Substitutions in a minibinder against a pentapeptide repeat-containing protein

A site that combines a strand, loops and the face of a helix poses a mixed chemical problem: a binder must satisfy backbone hydrogen bonds, cover nonpolar side chains and accommodate nearby charges of both signs. Here the site belongs to a pentapeptide repeat-containing protein from Pseudomonadota, and the binder has 77 residues. All structures and effects on binding are a prediction model's presumably reasonable guesses, not measurements.

Target sequence: GAYLGGANLGDANLRGANLGDANLRSANLRGANLGGANLRGAYLGGANLENTKFSDDVIANRAPLFLTGLDYDVLILDQHMQIGCELHSIANWRNFDNDRISKMDGLRARKFWKAHKESLLAICESDGRGLLEQAKEVEPA

Starting binder: EKSLEDVKNKSIRIEKLENLPGRKDIDITISAKSEEEFLKKVEETYKKLKEELGDDPRIQSIIEFLKVLIKNLKKNQ

A model of the two together, with the target as the first chain:
Amino acid sequence: GAYLGGANLGDANLRGANLGDANLRSANLRGANLGGANLRGAYLGGANLENTKFSDDVIANRAPLFLTGLDYDVLILDQHMQIGCELHSIANWRNFDNDRISKMDGLRARKFWKAHKESLLAICESDGRGLLEQAKEVEPA
Amino acid sequence: EKSLEDVKNKSIRIEKLENLPGRKDIDITISAKSEEEFLKKVEETYKKLKEELGDDPRIQSIIEFLKVLIKNLKKNQ
Repeated sequence: GAYLGGANLGDANLRGANLGDANLRSANLRGANLGGANLRGAYLGGANLENTKFSDDVIANRAPLFLTGLDYDVLILDQHMQIGCELHSIANWRNFDNDRISKMDGLRARKFWKAHKESLLAICESDGRGLLEQAKEVEPA
Repeated sequence: EKSLEDVKNKSIRIEKLENLPGRKDIDITISAKSEEEFLKKVEETYKKLKEELGDDPRIQSIIEFLKVLIKNLKKNQ
């Protein structure tokens, strides 16, 4: 894995970068574009991930939670969660049925989701993530 | 011990990142060579966090995660 401890990667274009097992401790990733990047096993302690882009429409405004060591890495953002290469809103993750999960990565995905759905959604809820009330906000008169 | 057995062994690392002056990241790693050992270590970690950091609002989401993880690991035994 790459050694980038303390690196200044602010606003860097890291789309599709292979950062598997990278040392990103204390790196500045503020405003960087990590869309499609591989972060499997990366070390992110002390890193600044605020305003980091994970797709054209998904930006981390809060510092994320990062869970690794499982069959898929899990990155939890303000309103979205990335599991492996699948980035979806937390609301969508909550509602995906088994067929939808199977289309992501077959039995491996279904075993993972069966094992971890409840705990992953619990950390999201407890940490105030995926509470998308503003999507239903009515325009003022 | 081999890499294939490590894939079958259970592990989790939880990083709750804080990018504010004076705030410390939370970085918790639990790994084991069997499902039984993993459950035991998760339970020990849950107990430690509740005892030592139960008043810290930043840790509450991790405590809740571990609580639910323990429940699900016991179902699968």

The binder's first strand pairs with the backbone of target F66 and T68, while its second helix lies against the target helix from E118 to D127. Each mutant is made from the running best, initially the starting binder, and compared with it.

The first mutant combines R to E at position 13, L to P at position 17, D to F at position 25 and F to Y at position 65. Computed binding goes down sharply, and the pose shifts. Binder E13 keeps its backbone pairing but leaves target Y43, and P17 loses the packing on target L44 and only grazes P64. Binder F25 trades a hydrogen bond to target G46 for packing, while Y65 keeps the old ring's partners. Proline often disrupts strands, but no single cause is isolated.

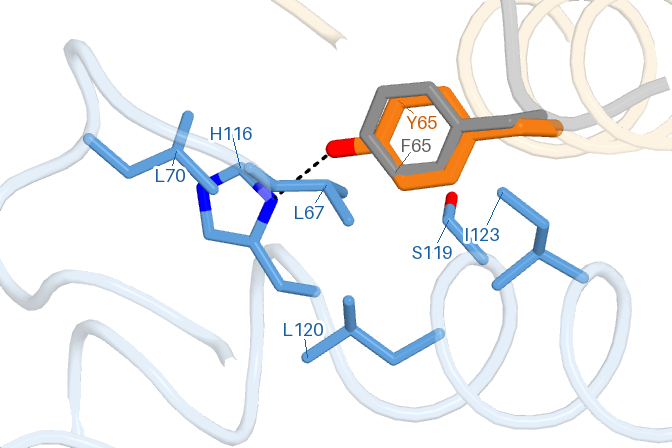
F to Y at position 65, with the old side chain gray, the new one orange, and target residues including L67, S119 and I123 blue. In every panel, a dashed line is a polar contact in that particular model; some don't hold up in repeat predictions, and the text doesn't count them.

With L to R at position 17, N to H at position 19, F to L at position 65 and L to V at position 69, computed binding drops steeply. No reliable pose emerges, so the new contacts are unknown. Disturbing binder L17, which lay against target L44 and P64, and F65, which covered target L67 and I123, may weaken both nonpolar patches at once.

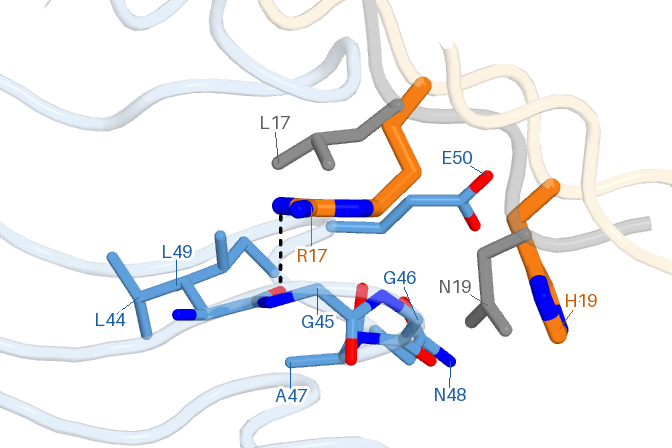
L to R at position 17 and N to H at position 19, beside target L44 through E50.

V to A at position 68 lowers computed binding. In the binder's second helix, valine rests on target E118, S119 and A122, whereas alanine no longer reaches A122. Binder S61 also exchanges its hydrogen bond to target D127 for a backbone hydrogen bond with S126. The smaller side chain probably leaves the space between the helices underfilled.

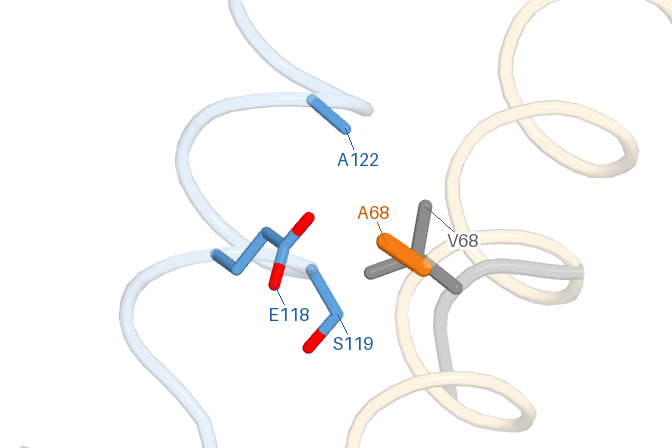
V to A at position 68, with target E118, S119 and A122.

L to F at position 20 leaves computed binding about the same. Neither side chain in this binder loop makes lasting contact with the target, so the ring adds no packing.

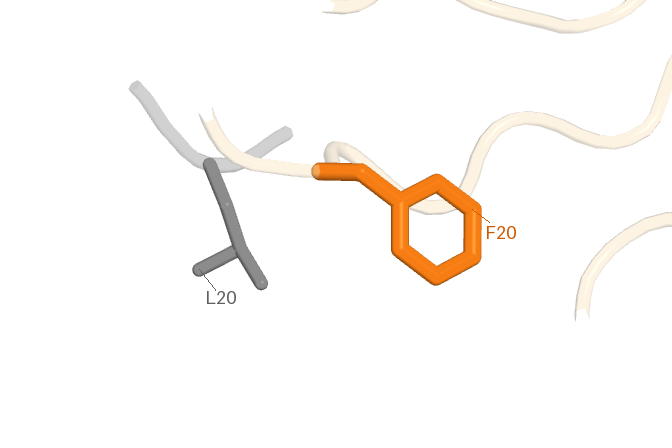
L to F at position 20, with the old binder laid onto the new pose and no target residue near enough to draw.

After N to M at position 72, computed binding is essentially unchanged. The asparagine in the second helix only brushes target A115, E118 and S119. Methionine settles against E118, but nonpolar contact with a charged residue apparently offers little.

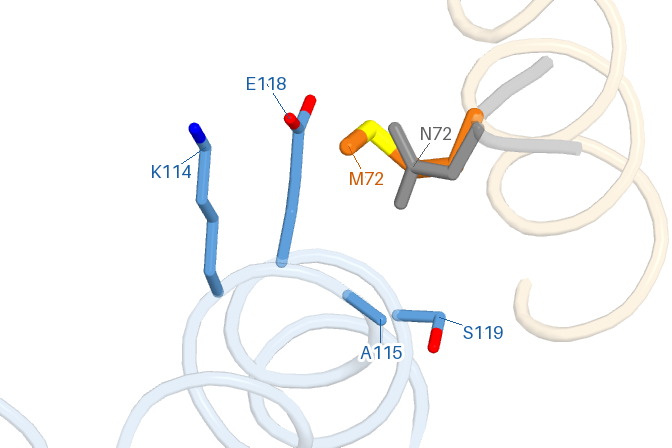
N to M at position 72, with target K114, A115, E118 and S119.

L to V at position 17 has little effect on computed binding. The shorter strand residue gives up leucine's packing on target L44 and P64 and merely skims A63 and P64, while binder K16 comes near target R62 and R129. That packing therefore seems dispensable on its own.

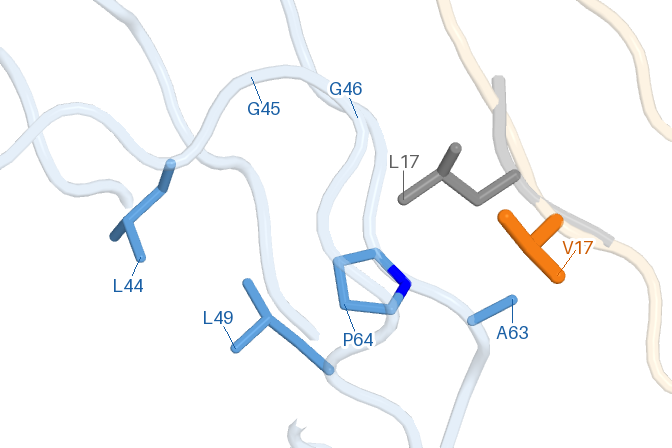
L to V at position 17, near target L44, A63 and P64.

The next mutant carries I to L at position 12, L to Y at position 17, F to L at position 65 and V to I at position 68, and computed binding goes far down. The binder strand gains contacts: L12 adds target L67, and Y17 adds target G45, L49 and F66 and a backbone hydrogen bond with P64. The binder helix loses them, as L65 parts from target L67 and S119, I68 from A122, and E64 from S126. The helix losses plausibly outweigh the strand gains.

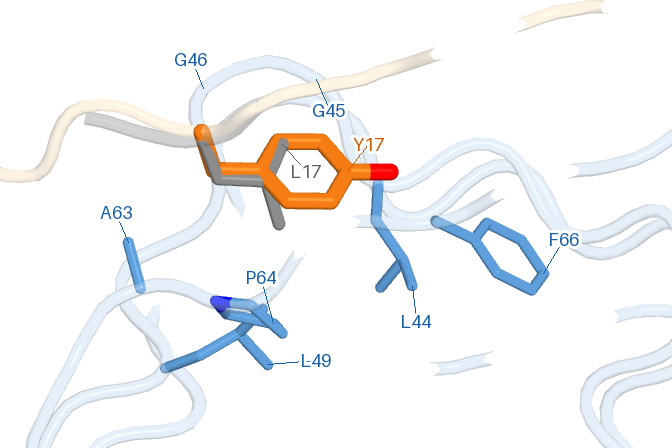
L to Y at position 17, among target L44, G45, L49, P64 and F66.

Combining I to V at position 12, R to E at position 13, L to Y at position 17 and S to I at position 61 greatly reduces computed binding. The binder cannot be placed with confidence. Isoleucine lacks the hydroxyl of binder S61, which was hydrogen bonded to target D127, but the strand substitutions could equally be responsible.

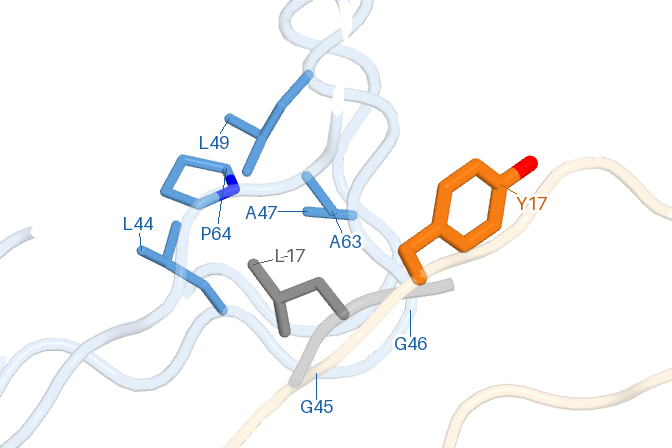
L to Y at position 17, near target L44, A47, L49 and P64.

With F to Y at position 65 alone, computed binding goes up, and this mutant becomes the running best. Both rings lie against target L67, S119 and I123, so these contacts do not explain the gain. Tyrosine may suit a partly polar patch by keeping the aromatic packing and adding a hydroxyl. The first mutant's decline thus probably involves its other substitutions.

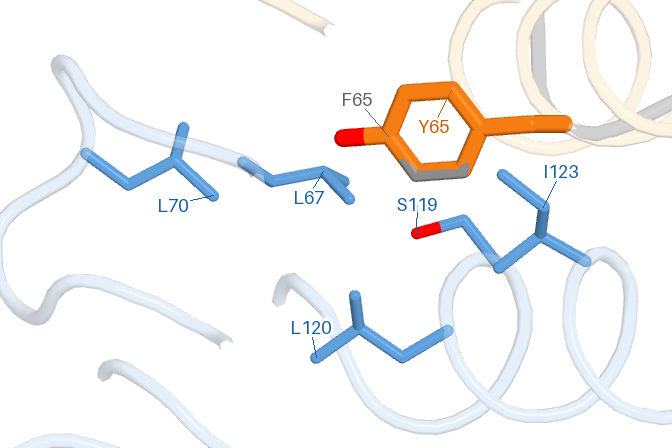
F to Y at position 65, with target L67, L70, S119, L120 and I123.

L to F at position 20, now made alongside Y65, leaves computed binding level. The loop residue again has no stable target partner, and a backbone hydrogen bond between binder L17 and target P64, present in the running best, disappears at no evident cost.

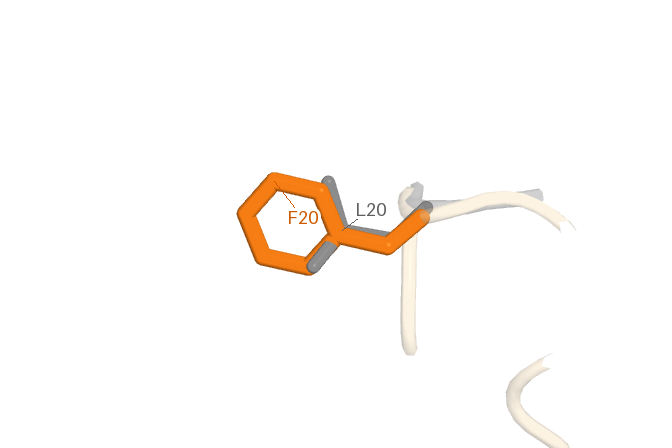
L to F at position 20, with no target residue close enough to show.

For I to V at position 28, computed binding hardly moves. This site in the binder's second strand has no persistent target contact with either residue, so the missing methyl group takes nothing directly from the interface.

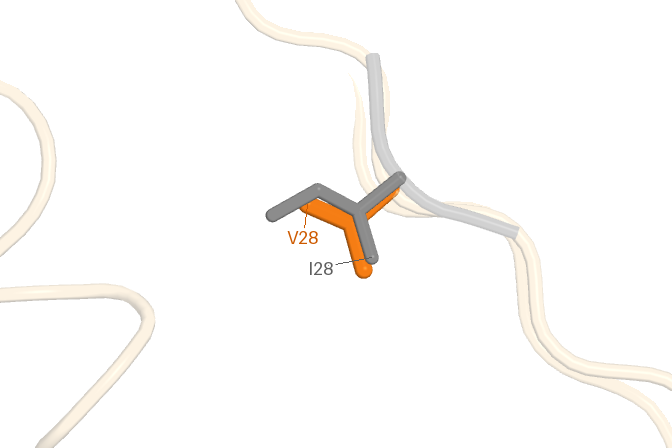
I to V at position 28, with no target residue within drawing range.

Another mutant joins I to V at position 12, E to Q at position 15, K to R at position 16 and K to D at position 71. Computed binding holds steady. Binder V12 keeps target L70 but loses L67, Q15 trades a hydrogen bond to target G45 for packing on F66, and R16 preserves the salt bridge to target D127. Binder D71 loses the salt bridge to target E118, but binder K75 takes it over, which may compensate.

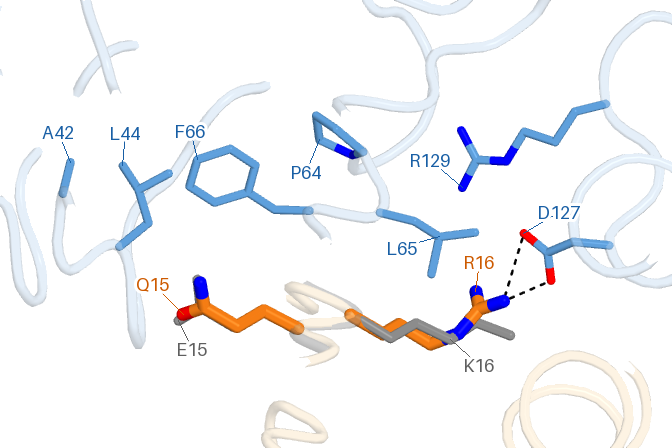
E to Q at position 15 and K to R at position 16, near target L65, F66, D127 and R129.

K to F at position 71 makes no appreciable difference to computed binding. The helix lysine's salt bridge to target E118 gives way to a glancing contact, suggesting that this charge pair contributes little, as is common where water competes.

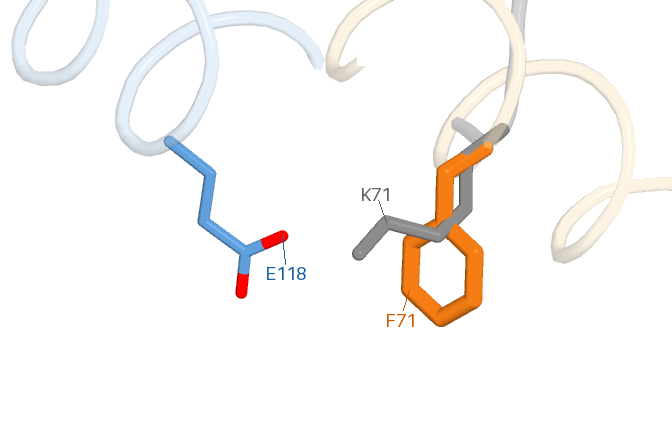
K to F at position 71, beside target E118.

V to N at position 68 sends computed binding far down, leaving no dependable pose. Valine fitted against target E118, S119 and A122. Asparagine is similar in size but polar, and burying its amide there probably costs favorable contacts with water.

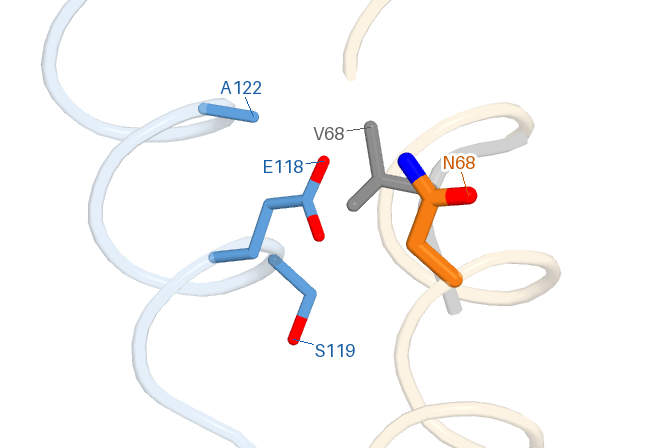
V to N at position 68, with the mutant laid onto the earlier design's pose beside target E118, S119 and A122.

When K to Y at position 8, Q to E at position 60, V to I at position 68 and K to Q at position 75 come together, computed binding falls heavily. The binder's placement becomes uncertain. Of the replaced residues only V68 was firmly in the interface, as K8 had no regular partner and Q60 and K75 only grazed target S126 and E118, respectively. A poorer fit of isoleucine is a reasonable suspicion, though it is not tested alone.

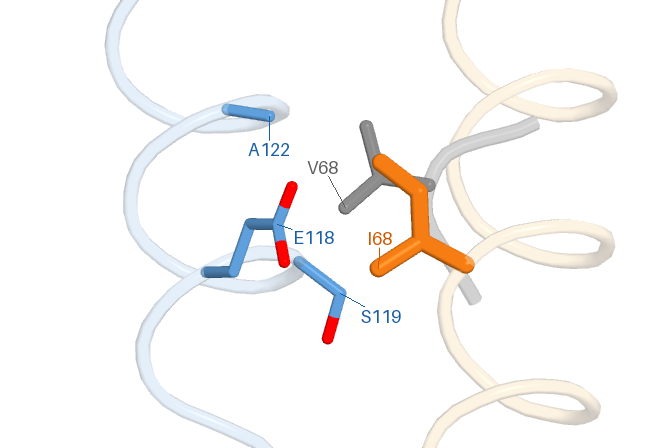
V to I at position 68, with target E118, S119 and A122.

S to T at position 11 keeps computed binding roughly where it was. In the first strand, serine's hydrogen bond to the backbone of target G69 becomes a packing contact, and binder E15 loses its hydrogen bond to target G45. Neither bond appears essential.

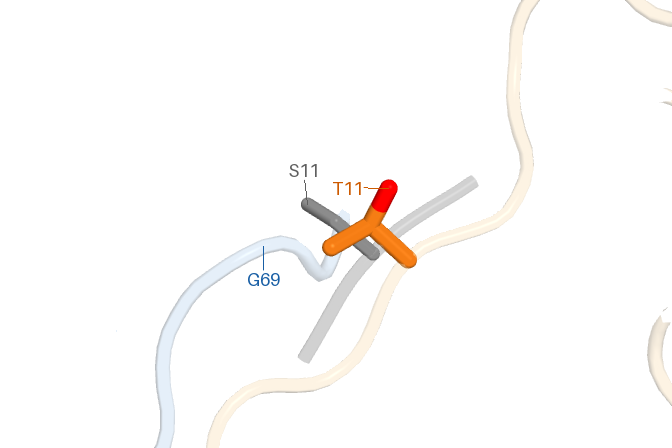
S to T at position 11, beside target G69.

Together, K to R at position 16, N to G at position 19, L to F at position 20 and S to P at position 61 raise computed binding, and all four pass into the running best. Binder R16 keeps target L65 and the D127 salt bridge, despite lying near target R62 and R129. Binder G19 gives up packing on target A63 and, like F20, lightly touches target N48, while binder L17 shifts its packing from target P64 to F66. Binder P61 stays against target S126 and D127 without serine's hydrogen bond. Glycine may relax the loop, or proline stiffen the backbone, but the contacts give no clear explanation and no substitution can take sole credit.

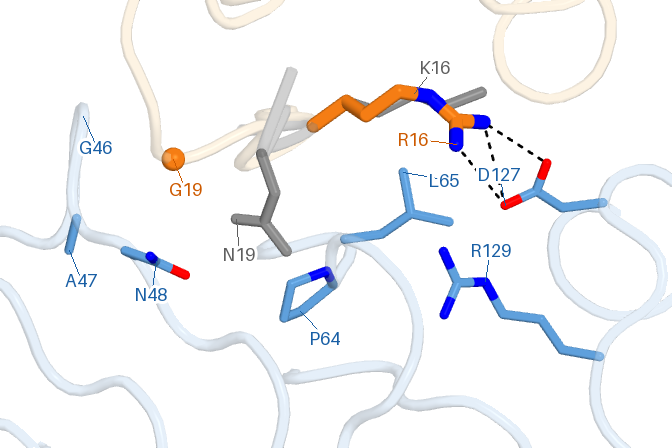
K to R at position 16 and N to G at position 19, near target N48, L65, D127 and R129.

With I to L at position 12, L to A at position 17, F to I at position 20 and L to T at position 69, computed binding stays about the same. Binder L12 loses target L67, and A17 exchanges packing on target L44 and F66 for L49, while I20 and T69 contribute little or no contact. New backbone hydrogen bonds, from binder A17 to target L49 and from binder E18 and G19 to target A47, may offset the lost packing. These substitutions are not kept.

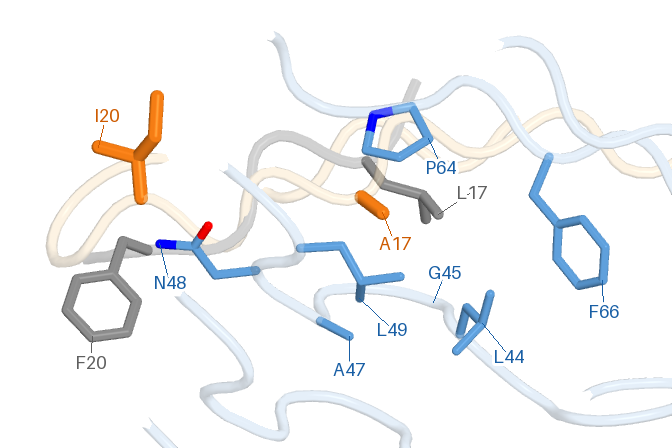
L to A at position 17 and F to I at position 20, near target L44, A47, L49 and F66.

The best design overall carries K to R at position 16, N to G at position 19, L to F at position 20, S to P at position 61 and F to Y at position 65. Its computed binding is higher than the starting binder's, and its interface is predicted with confidence.

Final binder: EKSLEDVKNKSIRIERLEGFPGRKDIDITISAKSEEEFLKKVEETYKKLKEELGDDPRIQPIIEYLKVLIKNLKKNQ

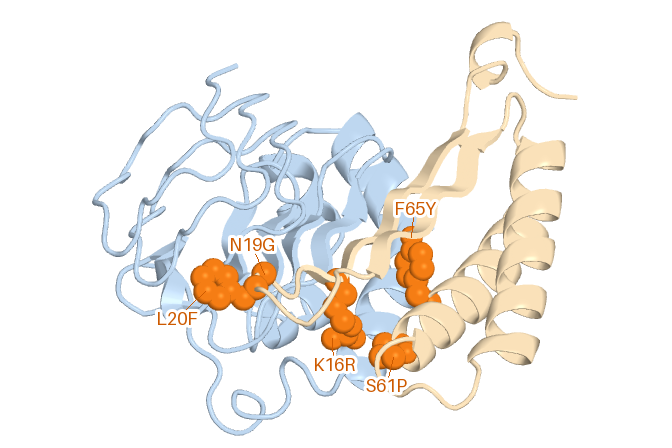
The final complex, with the target pale blue, the binder pale orange and side chains that differ from the start as orange spheres.

Against this target, the predictions favor a binder strand paired with target F66 and T68, together with a closely fitted helix. On the binder strand, nonpolar residues at positions 12 and 14 cover target L67 and L70, and a basic residue at position 16 meets target D127. On the binder helix, the preference is for tyrosine at position 65, over target L67, S119 and I123, and for compact, nonpolar valine at position 68, reaching target A122. Binder R16, G19, F20 and P61 are favored as a set, while positions 11, 28, 71 and 72 tolerate the substitutions tried.

The predictions argue against shrinking binder position 68 or making it polar. They also suggest caution with isoleucine there, leucine at position 65, glutamate at position 13, and proline, arginine or tyrosine at position 17, a site that accepts smaller aliphatic residues. Those cautions are less certain, because each rests on mutants with several substitutions.